Designing a minibinder against Bacteroidota DNA topoisomerase III

The target is DNA topoisomerase III from Bacteroidota, possibly a single domain of it: MKCPKCTSGSIIKGKNSYGCSEWKAGCDMRVPFEFMNKKLTHQQVKRLLEKKATTKLKGFVLEGEKVEGIVKLTNDFQLEFENKTKSQSPVPGKSGKPLCPKCKKGTLIKGKTAYGCSDWKSGCDFRYPFELIKSKANGRPLTKELVLQIISA

The starting binder is: SMIKMRIAYLQRKYEKLDEEYNDFLKEDAKNGGKNKKQIEKYKIEMMEIDEEILALEEQLAAQ

Structure prediction before any mutation:
């Protein structure tokens, strides 16, 4: 199979990945045998390289949870995962948590650098960085009430 | 259309078979990787289904 990135090389099977035969000439096209804890078949990799996407596949693991979705090849020839998992996890025993202002179905969760949505698995991409909150607070103490006021505006 | 319905059927069949294959691989690895023939059968069947999907997708694109 011809390499989709350089078109001069062929895709060859290595020890841990498929790669381009022209790697010494600088082509870095590579697809690992295992992606997100799932071993891709030769045919699944072939479809990915030829059509820039797989069919919907099962058996991936993301952050310790079983997920399903489509593996895509970007214009920069990098692997991307489109999560298609249907989320049905209830929010256990938590009262007083404010709703996500974007989807109004999930709750706000505090990440390392930003607030996000508990329904991120269902496709909600709400994210509000702490730095933006600090900027809008204009030196005021970051109380729970002020943070919620800033995020909801 | 009949082509779209056939594709949808084959995609569901592929997804089920892919799930069975993943589960079988995990169990086979626990048992020392002895079931090479069954693993190959899964791969061949999945390959045949995907090839039929690709052909039908090309037929749709030509309409």
């Amino acid at each position: 199979m011809k390499c989709p990135k350089c078109t001069s090389g062929s895709i060859i099977k290595g020890k841990n990945s498929y790669g381009c035969s022209e790697w010494k000439a600088g082509c870095d096209m590579r697809v690992p045998f295992e992606f997100m804890n799932k071993k891709l078949t030769h045919q699944q990799v072939k479809r990915l390289l030829e059509k820039k996407a797989t069919t919907k596949l099962k058996g991936f693991v993301l952050e310790g949870e079983k997920v399903e979705g489509i593996v895509k090849l970007t214009n920069d020839f990098q692997l991307e995962f489109e999560n298609k998992t249907k989320s049905q996890s209830p929010v256990p025993g938590k009262s007083g948590k404010p709703l996500c202002p974007k989807c109004k179905k999930g709750t706000l969760i505090k990440g390392k650098t930003a607030y996000g949505c508990s329904d991120w698995k269902s496709g909600c991409d709400f994210r509000y960085p702490f730095e933006l909150i600090k900027s809008k607070a204009n030196g005021r103490p970051l109380t729970k009430e002020l943070v919620l006021q800033i995020i909801s505006a | 259309s009949m082509i779209k319905m056939r594709i949808a059927y084959l995609q569901r069949k592929y997804e089920k078979l892919d799930e069975e294959y993943n589960d079988f691989l995990k169990e086979d690895a626990k048992n020392g990787g002895k079931n090479k023939k069954q693993i190959e059968k899964y791969k061949i069947e999945m390959m045949e289904i995907d090839e039929e999907i690709l052909a039908l997708e090309e037929q749709l694109a030509a309409q």

Every structure and every effect on binding described here is predicted by computation, not measured.

Problem 1. Each step alters the template, the best design so far, initially the starting binder. Binder Glu19, on helix 1, forms a salt bridge with target Lys58. Binder Asp50, on helix 2, rests against target Gln43 and pairs with target Arg47. What do E19K and D50Y do together?

Solution. Predicted binding is greatly reduced, and the model finds no reliable placement for the binder. Removing two acids that face basic residues is the likely cause, though this step cannot separate their effects.

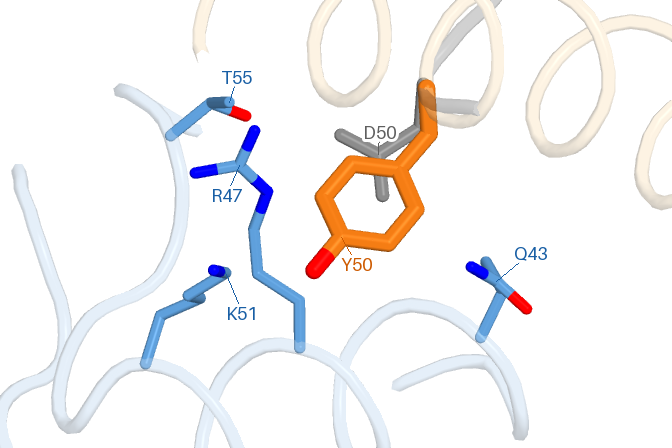
D50Y laid onto the earlier pose, with the old side chain gray, the new one orange and target Gln43, Arg47, Lys51 and Thr55 blue. The close-ups each come from a single predicted structure, whose polar contacts are dashed; the text follows the consensus of the predictions, so the two can differ.

Problem 2. Binder Ile53, on helix 2, only grazes target Arg47. How does I53D fare?

Solution. Computed binding goes down sharply, leaving no dependable complex. So faint a contact does not explain this, although aspartate's weak tendency to form helices may contribute.

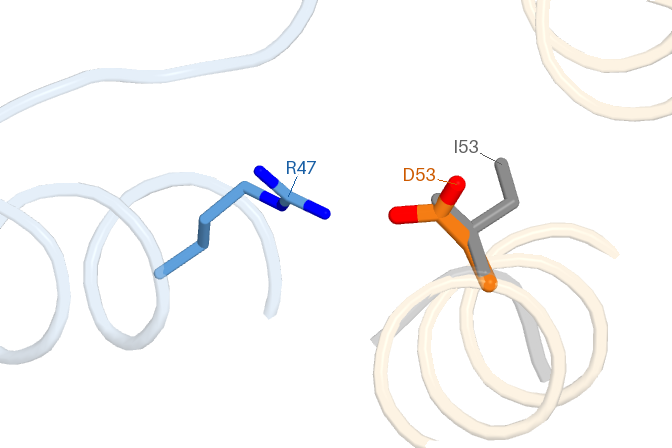
I53D laid onto the earlier pose, beside target Arg47.

Problem 3. Binder Asp50 touches target Gln43 and Arg47. What happens with D50Y alone?

Solution. The variant is far less likely to bind, by the model, and its position is uncertain. This mutation is therefore harmful without E19K, probably because a bulky, neutral ring cannot replace a compact acid beside target Arg47.

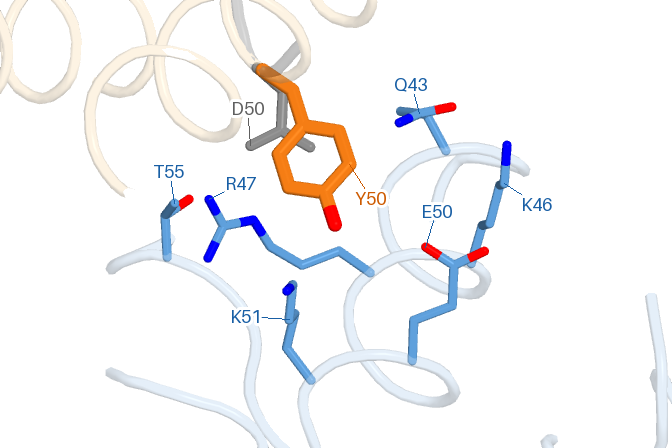
D50Y on the earlier pose, among target residues including Gln43, Arg47 and Lys51.

Problem 4. Binder Asn22, on helix 1, hydrogen-bonds to target Lys38 and the backbone of target Lys58. Binder Lys43, on helix 2, brushes target Thr41. What follows from N22D with K43E?

Solution. Predicted affinity rises greatly, and this becomes the template. Binder Asp22 forms a salt bridge with target Lys38 and lies against target Gly59, while binder Lys26 gains hydrogen bonds to the target backbone at Asn37 and Gly59. Both mutations make the binder more negative, which plausibly suits this lysine-rich surface, but neither can take sole credit.

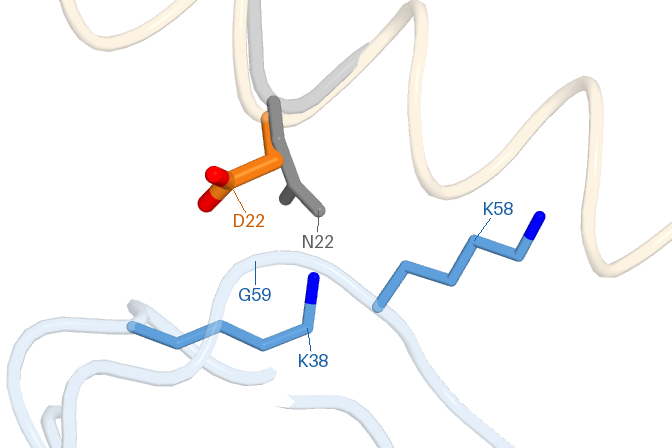
N22D with target Lys38, Lys58 and Gly59.

Problem 5. Binder Glu15, on helix 1, lies along target Lys56 and forms a salt bridge with it. What does E15R do?

Solution. Predicted affinity falls steeply, with no convincing bound arrangement. Reversing the charge probably turns attraction to target Lys56 into repulsion.

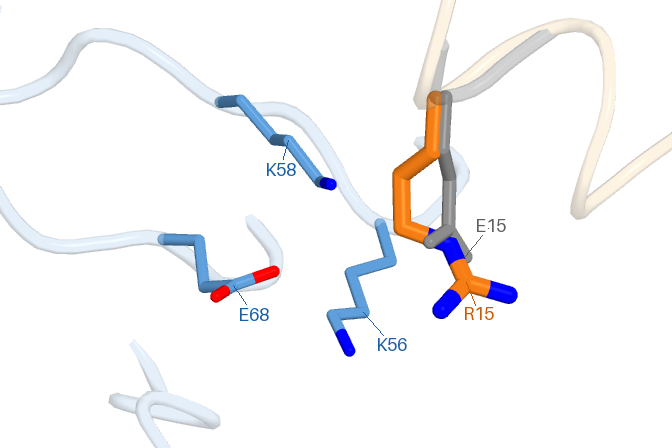
E15R on the earlier pose, with target Lys56, Lys58 and Glu68.

Problem 6. Binder Met46, on helix 2, makes only glancing contact with target Thr41 and Gln44. What is the effect of M46A?

Solution. The result is a much poorer predicted binder that the model cannot place securely. Those light contacts hardly account for it. Methionine may fill space that supports neighboring interface residues.

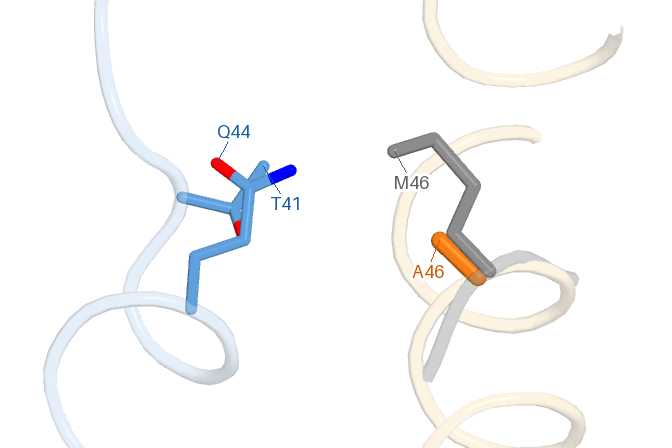
M46A with target Thr41 and Gln44.

Problem 7. In this template, binder Asp50 hydrogen-bonds to target Gln43 and forms a salt bridge with target Arg47. How does D50A compare?

Solution. Predicted binding is strongly reduced, and no clear pose emerges. Alanine's methyl group can make neither bond, suggesting that tyrosine's bulk is not the only difficulty at this position.

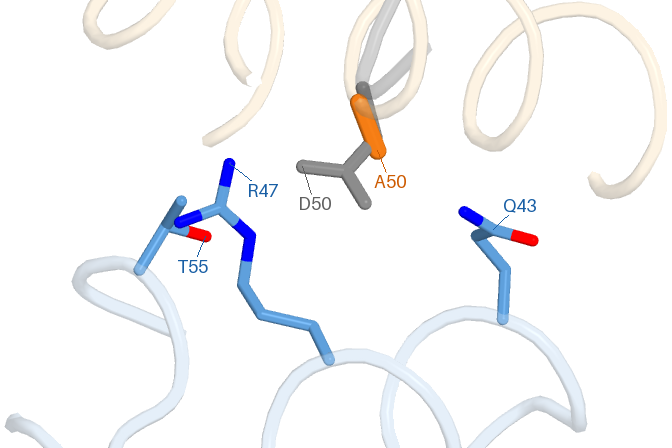
D50A on the earlier pose, with target Gln43, Arg47 and Thr55.

Problem 8. D50Q puts an amide where binder Asp50 meets target Gln43 and Arg47. What is the outcome?

Solution. Computed binding goes far down, again without a trustworthy complex. Glutamine can form hydrogen bonds, but it is longer and uncharged, so polarity alone appears insufficient.

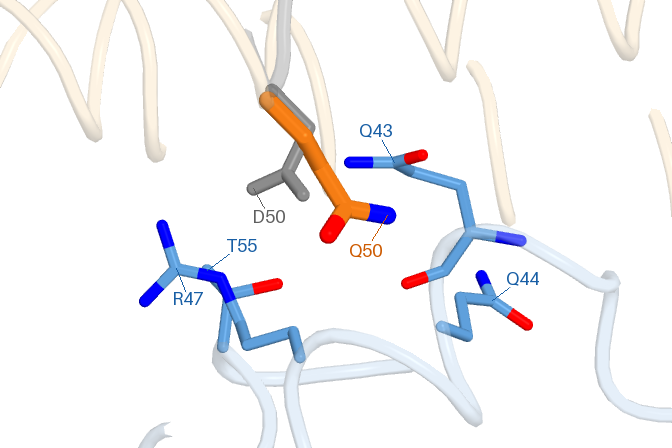
D50Q on the earlier pose, with target Gln43, Gln44, Arg47 and Thr55.

Problem 9. Binder Gln11, on helix 1, has no lasting contact with the target. What does Q11I do?

Solution. Predicted binding is improved, and Q11I joins the template. Isoleucine makes no consistent target contact either, so the contacts leave the gain unexplained. It may improve packing within the binder.

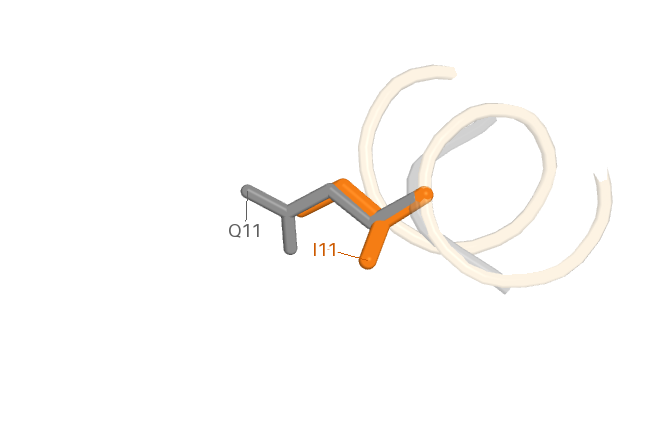
Q11I, with no target residue near enough to draw.

Problem 10. Binder Tyr21, on helix 1, sits against target Thr41. What happens when Y21F removes its hydroxyl?

Solution. The model rates this variant much less likely to bind and cannot settle on its placement. The hydroxyl seems to matter, perhaps because its surroundings are polar, but no identified hydrogen bond explains the loss.

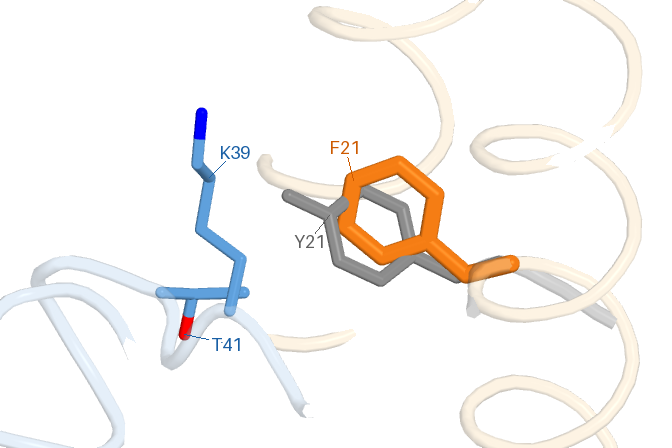
Y21F on the earlier pose, with target Lys39 and Thr41.

Problem 11. Binder Asp50 nestles against target Gln43 and Arg47, bonding with both. How does D50E, one methylene longer, fare?

Solution. Predicted affinity falls a long way. Binder Glu50 keeps the salt bridge with target Arg47 but loses its contacts with target Gln43, and binder Leu54 no longer rests on that arginine. Taken with the other replacements, this suggests the position needs both negative charge and aspartate's short reach.

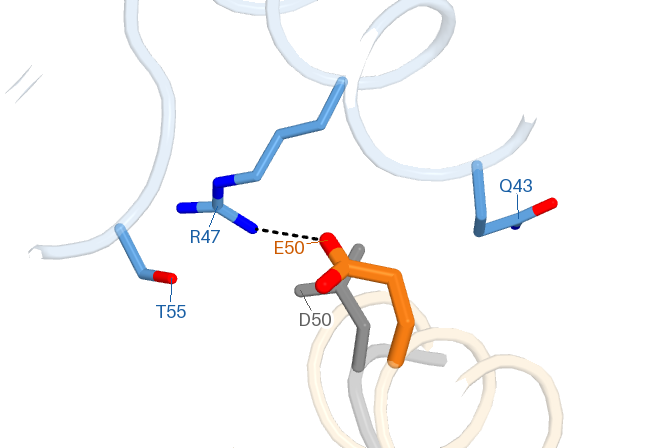
D50E with target Gln43, Arg47 and Thr55.

Problem 12. Binder Asp22 forms a salt bridge with target Lys38. What comes of D22R?

Solution. Computed binding goes down heavily, and the docking becomes uncertain. A long, positive side chain probably repels the lysine and may crowd the nearby target backbone.

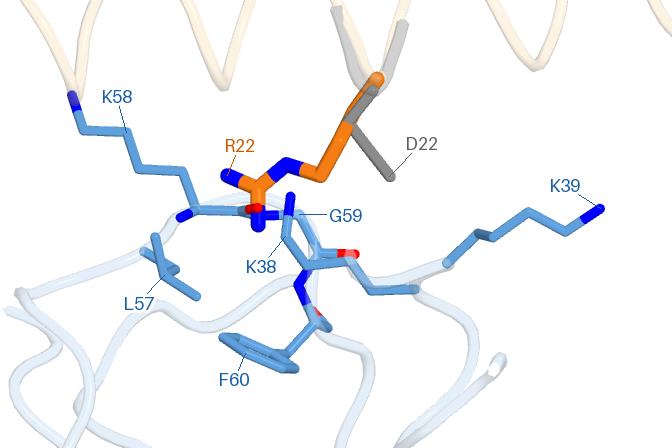
D22R on the earlier pose, among target residues including Lys38, Lys58 and Gly59.

Problem 13. Binder Glu19 now pairs with target Lys58 and Lys66, while binder Glu58, on helix 2, has no regular target partner. What do E19I and E58K do together?

Solution. They give a far poorer predicted binder with no well-defined pose. Losing the salt bridges of binder Glu19 is the more direct explanation, but the positive charge from E58K could also hurt, and neither mutation is tested alone.

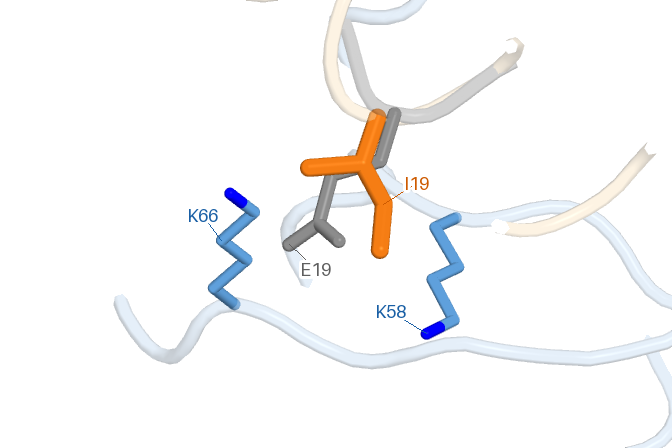
E19I on the earlier pose, with target Lys58 and Lys66.

Problem 14. Binder Glu43 just skims target Thr41. What is the effect of E43Q?

Solution. Predicted binding is greatly reduced. Binder Gln43 has no stable target contact, and binder Asp18 and Lys26 lose their hydrogen bonds to the target backbone, although binder Glu15 gains contact with target Lys58. The negative charge may help position the binder from a distance, something neither glutamine nor the original lysine would do.

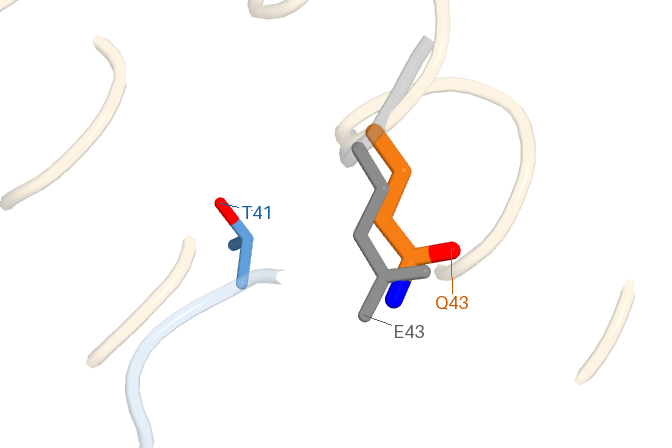
E43Q with target Thr41.

Problem 15. Binder Met47, on helix 2, leans on target Gln43. How does M47F compare?

Solution. Predicted affinity falls sharply. Phenylalanine still touches target Gln43, but binder Glu15 shifts its packing from target Lys56 to Lys58. Binder Asp18 and Lys26 also lose hydrogen bonds to the target backbone at Lys58 and Gly59, respectively. The rigid ring may nudge the whole binder where flexible methionine adapts.

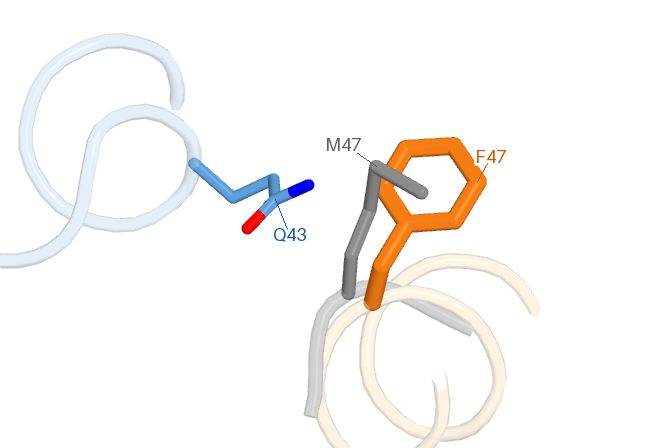
M47F with target Gln43.

Problem 16. Binder Leu25, on helix 1, lies against target Lys39. What does L25Y do?

Solution. Computed binding goes up, and the template takes on L25Y. Tyrosine touches the same loop residue, with no new partner. Its flat ring may offer a broader surface for the lysine's hydrocarbon chain.

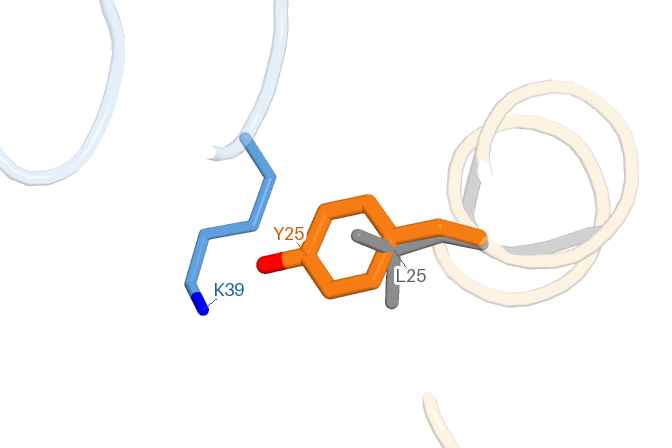
L25Y with target Lys39.

Problem 17. Binder Asp18, on helix 1, pairs with target Lys38, touches target Leu57, and hydrogen-bonds to target Gln44 and the backbone of target Lys58. Binder Asp22 contacts target Lys38 and Gly59. What follows from D18E with D22Y?

Solution. The design is far less likely to bind, by the model, which gives no credible pose. A longer acid may upset the close network at binder position 18, while tyrosine removes a charge facing target Lys38. Either or both could be responsible.

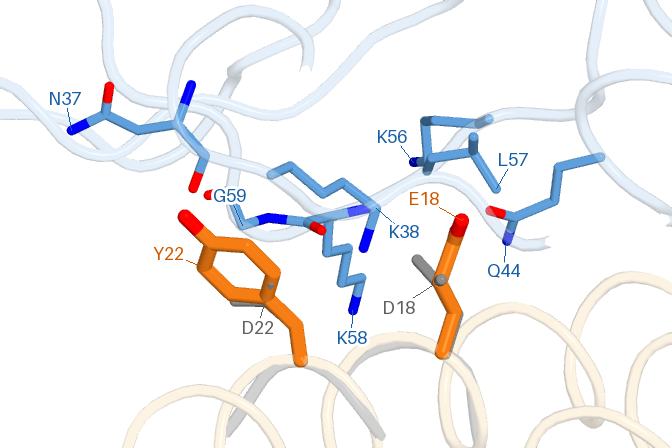
D18E and D22Y on the earlier pose, among target residues including Lys38, Gln44, Lys58 and Gly59.

Problem 18. Binder Glu15 still rests along target Lys56 in a salt bridge. How does E15D fare?

Solution. Predicted binding is severely reduced, and the binder's position is unresolved. Aspartate keeps the charge but may fall short of the lysine or weaken the helix. Alongside E15R, this suggests that both length and charge matter.

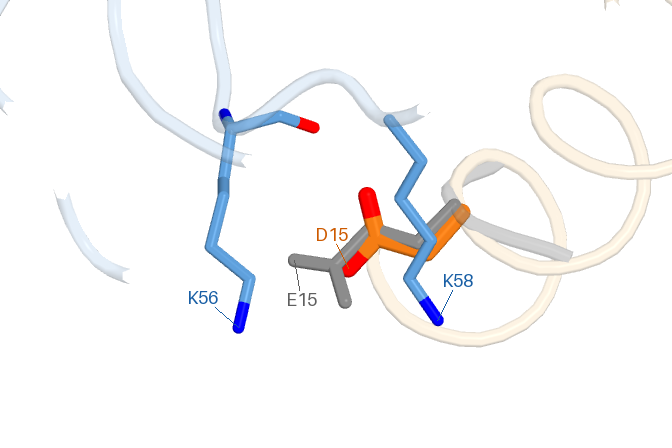
E15D on the earlier pose, with target Lys56 and Lys58.

The best design comes from step 16 and carries Q11I, N22D, L25Y and K43E. It is a far better predicted binder than the start, with a confidently modelled interface.

Its sequence is: SMIKMRIAYLIRKYEKLDEEYDDFYKEDAKNGGKNKKQIEKYEIEMMEIDEEILALEEQLAAQ

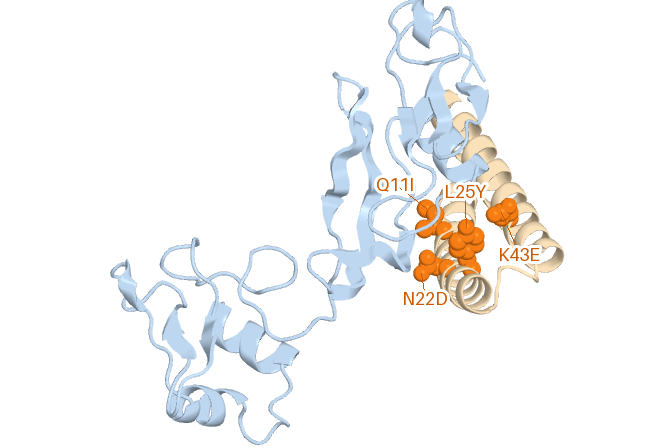
The whole final complex, with the target pale blue, the binder pale orange and side chains that differ from the start as orange spheres.

The predictions favor a binder that meets this target's lysines and arginine with acids of well-matched length. On helix 1, that means glutamate at 15 for target Lys56 and, on less isolated evidence, glutamate at 19 for target Lys58 and aspartates at 18 and 22 for target Lys38. Tyrosines are preferred at 21 and 25, against target Thr41 and Lys39. Binder Tyr14, Asp23 and Lys26, never varied, add bonds to target Gln44, Lys66 and the target backbone, respectively.

On helix 2, the predictions favor aspartate at 50, linking target Gln43 and Arg47, and flexible methionine at 47. Binder Leu54 and Glu57, also unvaried, supply packing and another salt bridge to target Arg47. Positions with little or no contact count too: binder Ile11, Glu43, Met46 and Ile53 are each preferred to the alternatives tried. The changes to avoid are reversing or neutralizing the acids, putting rings at binder positions 47 or 50, and assuming that a conservative swap, such as aspartate for glutamate or phenylalanine for tyrosine, is harmless.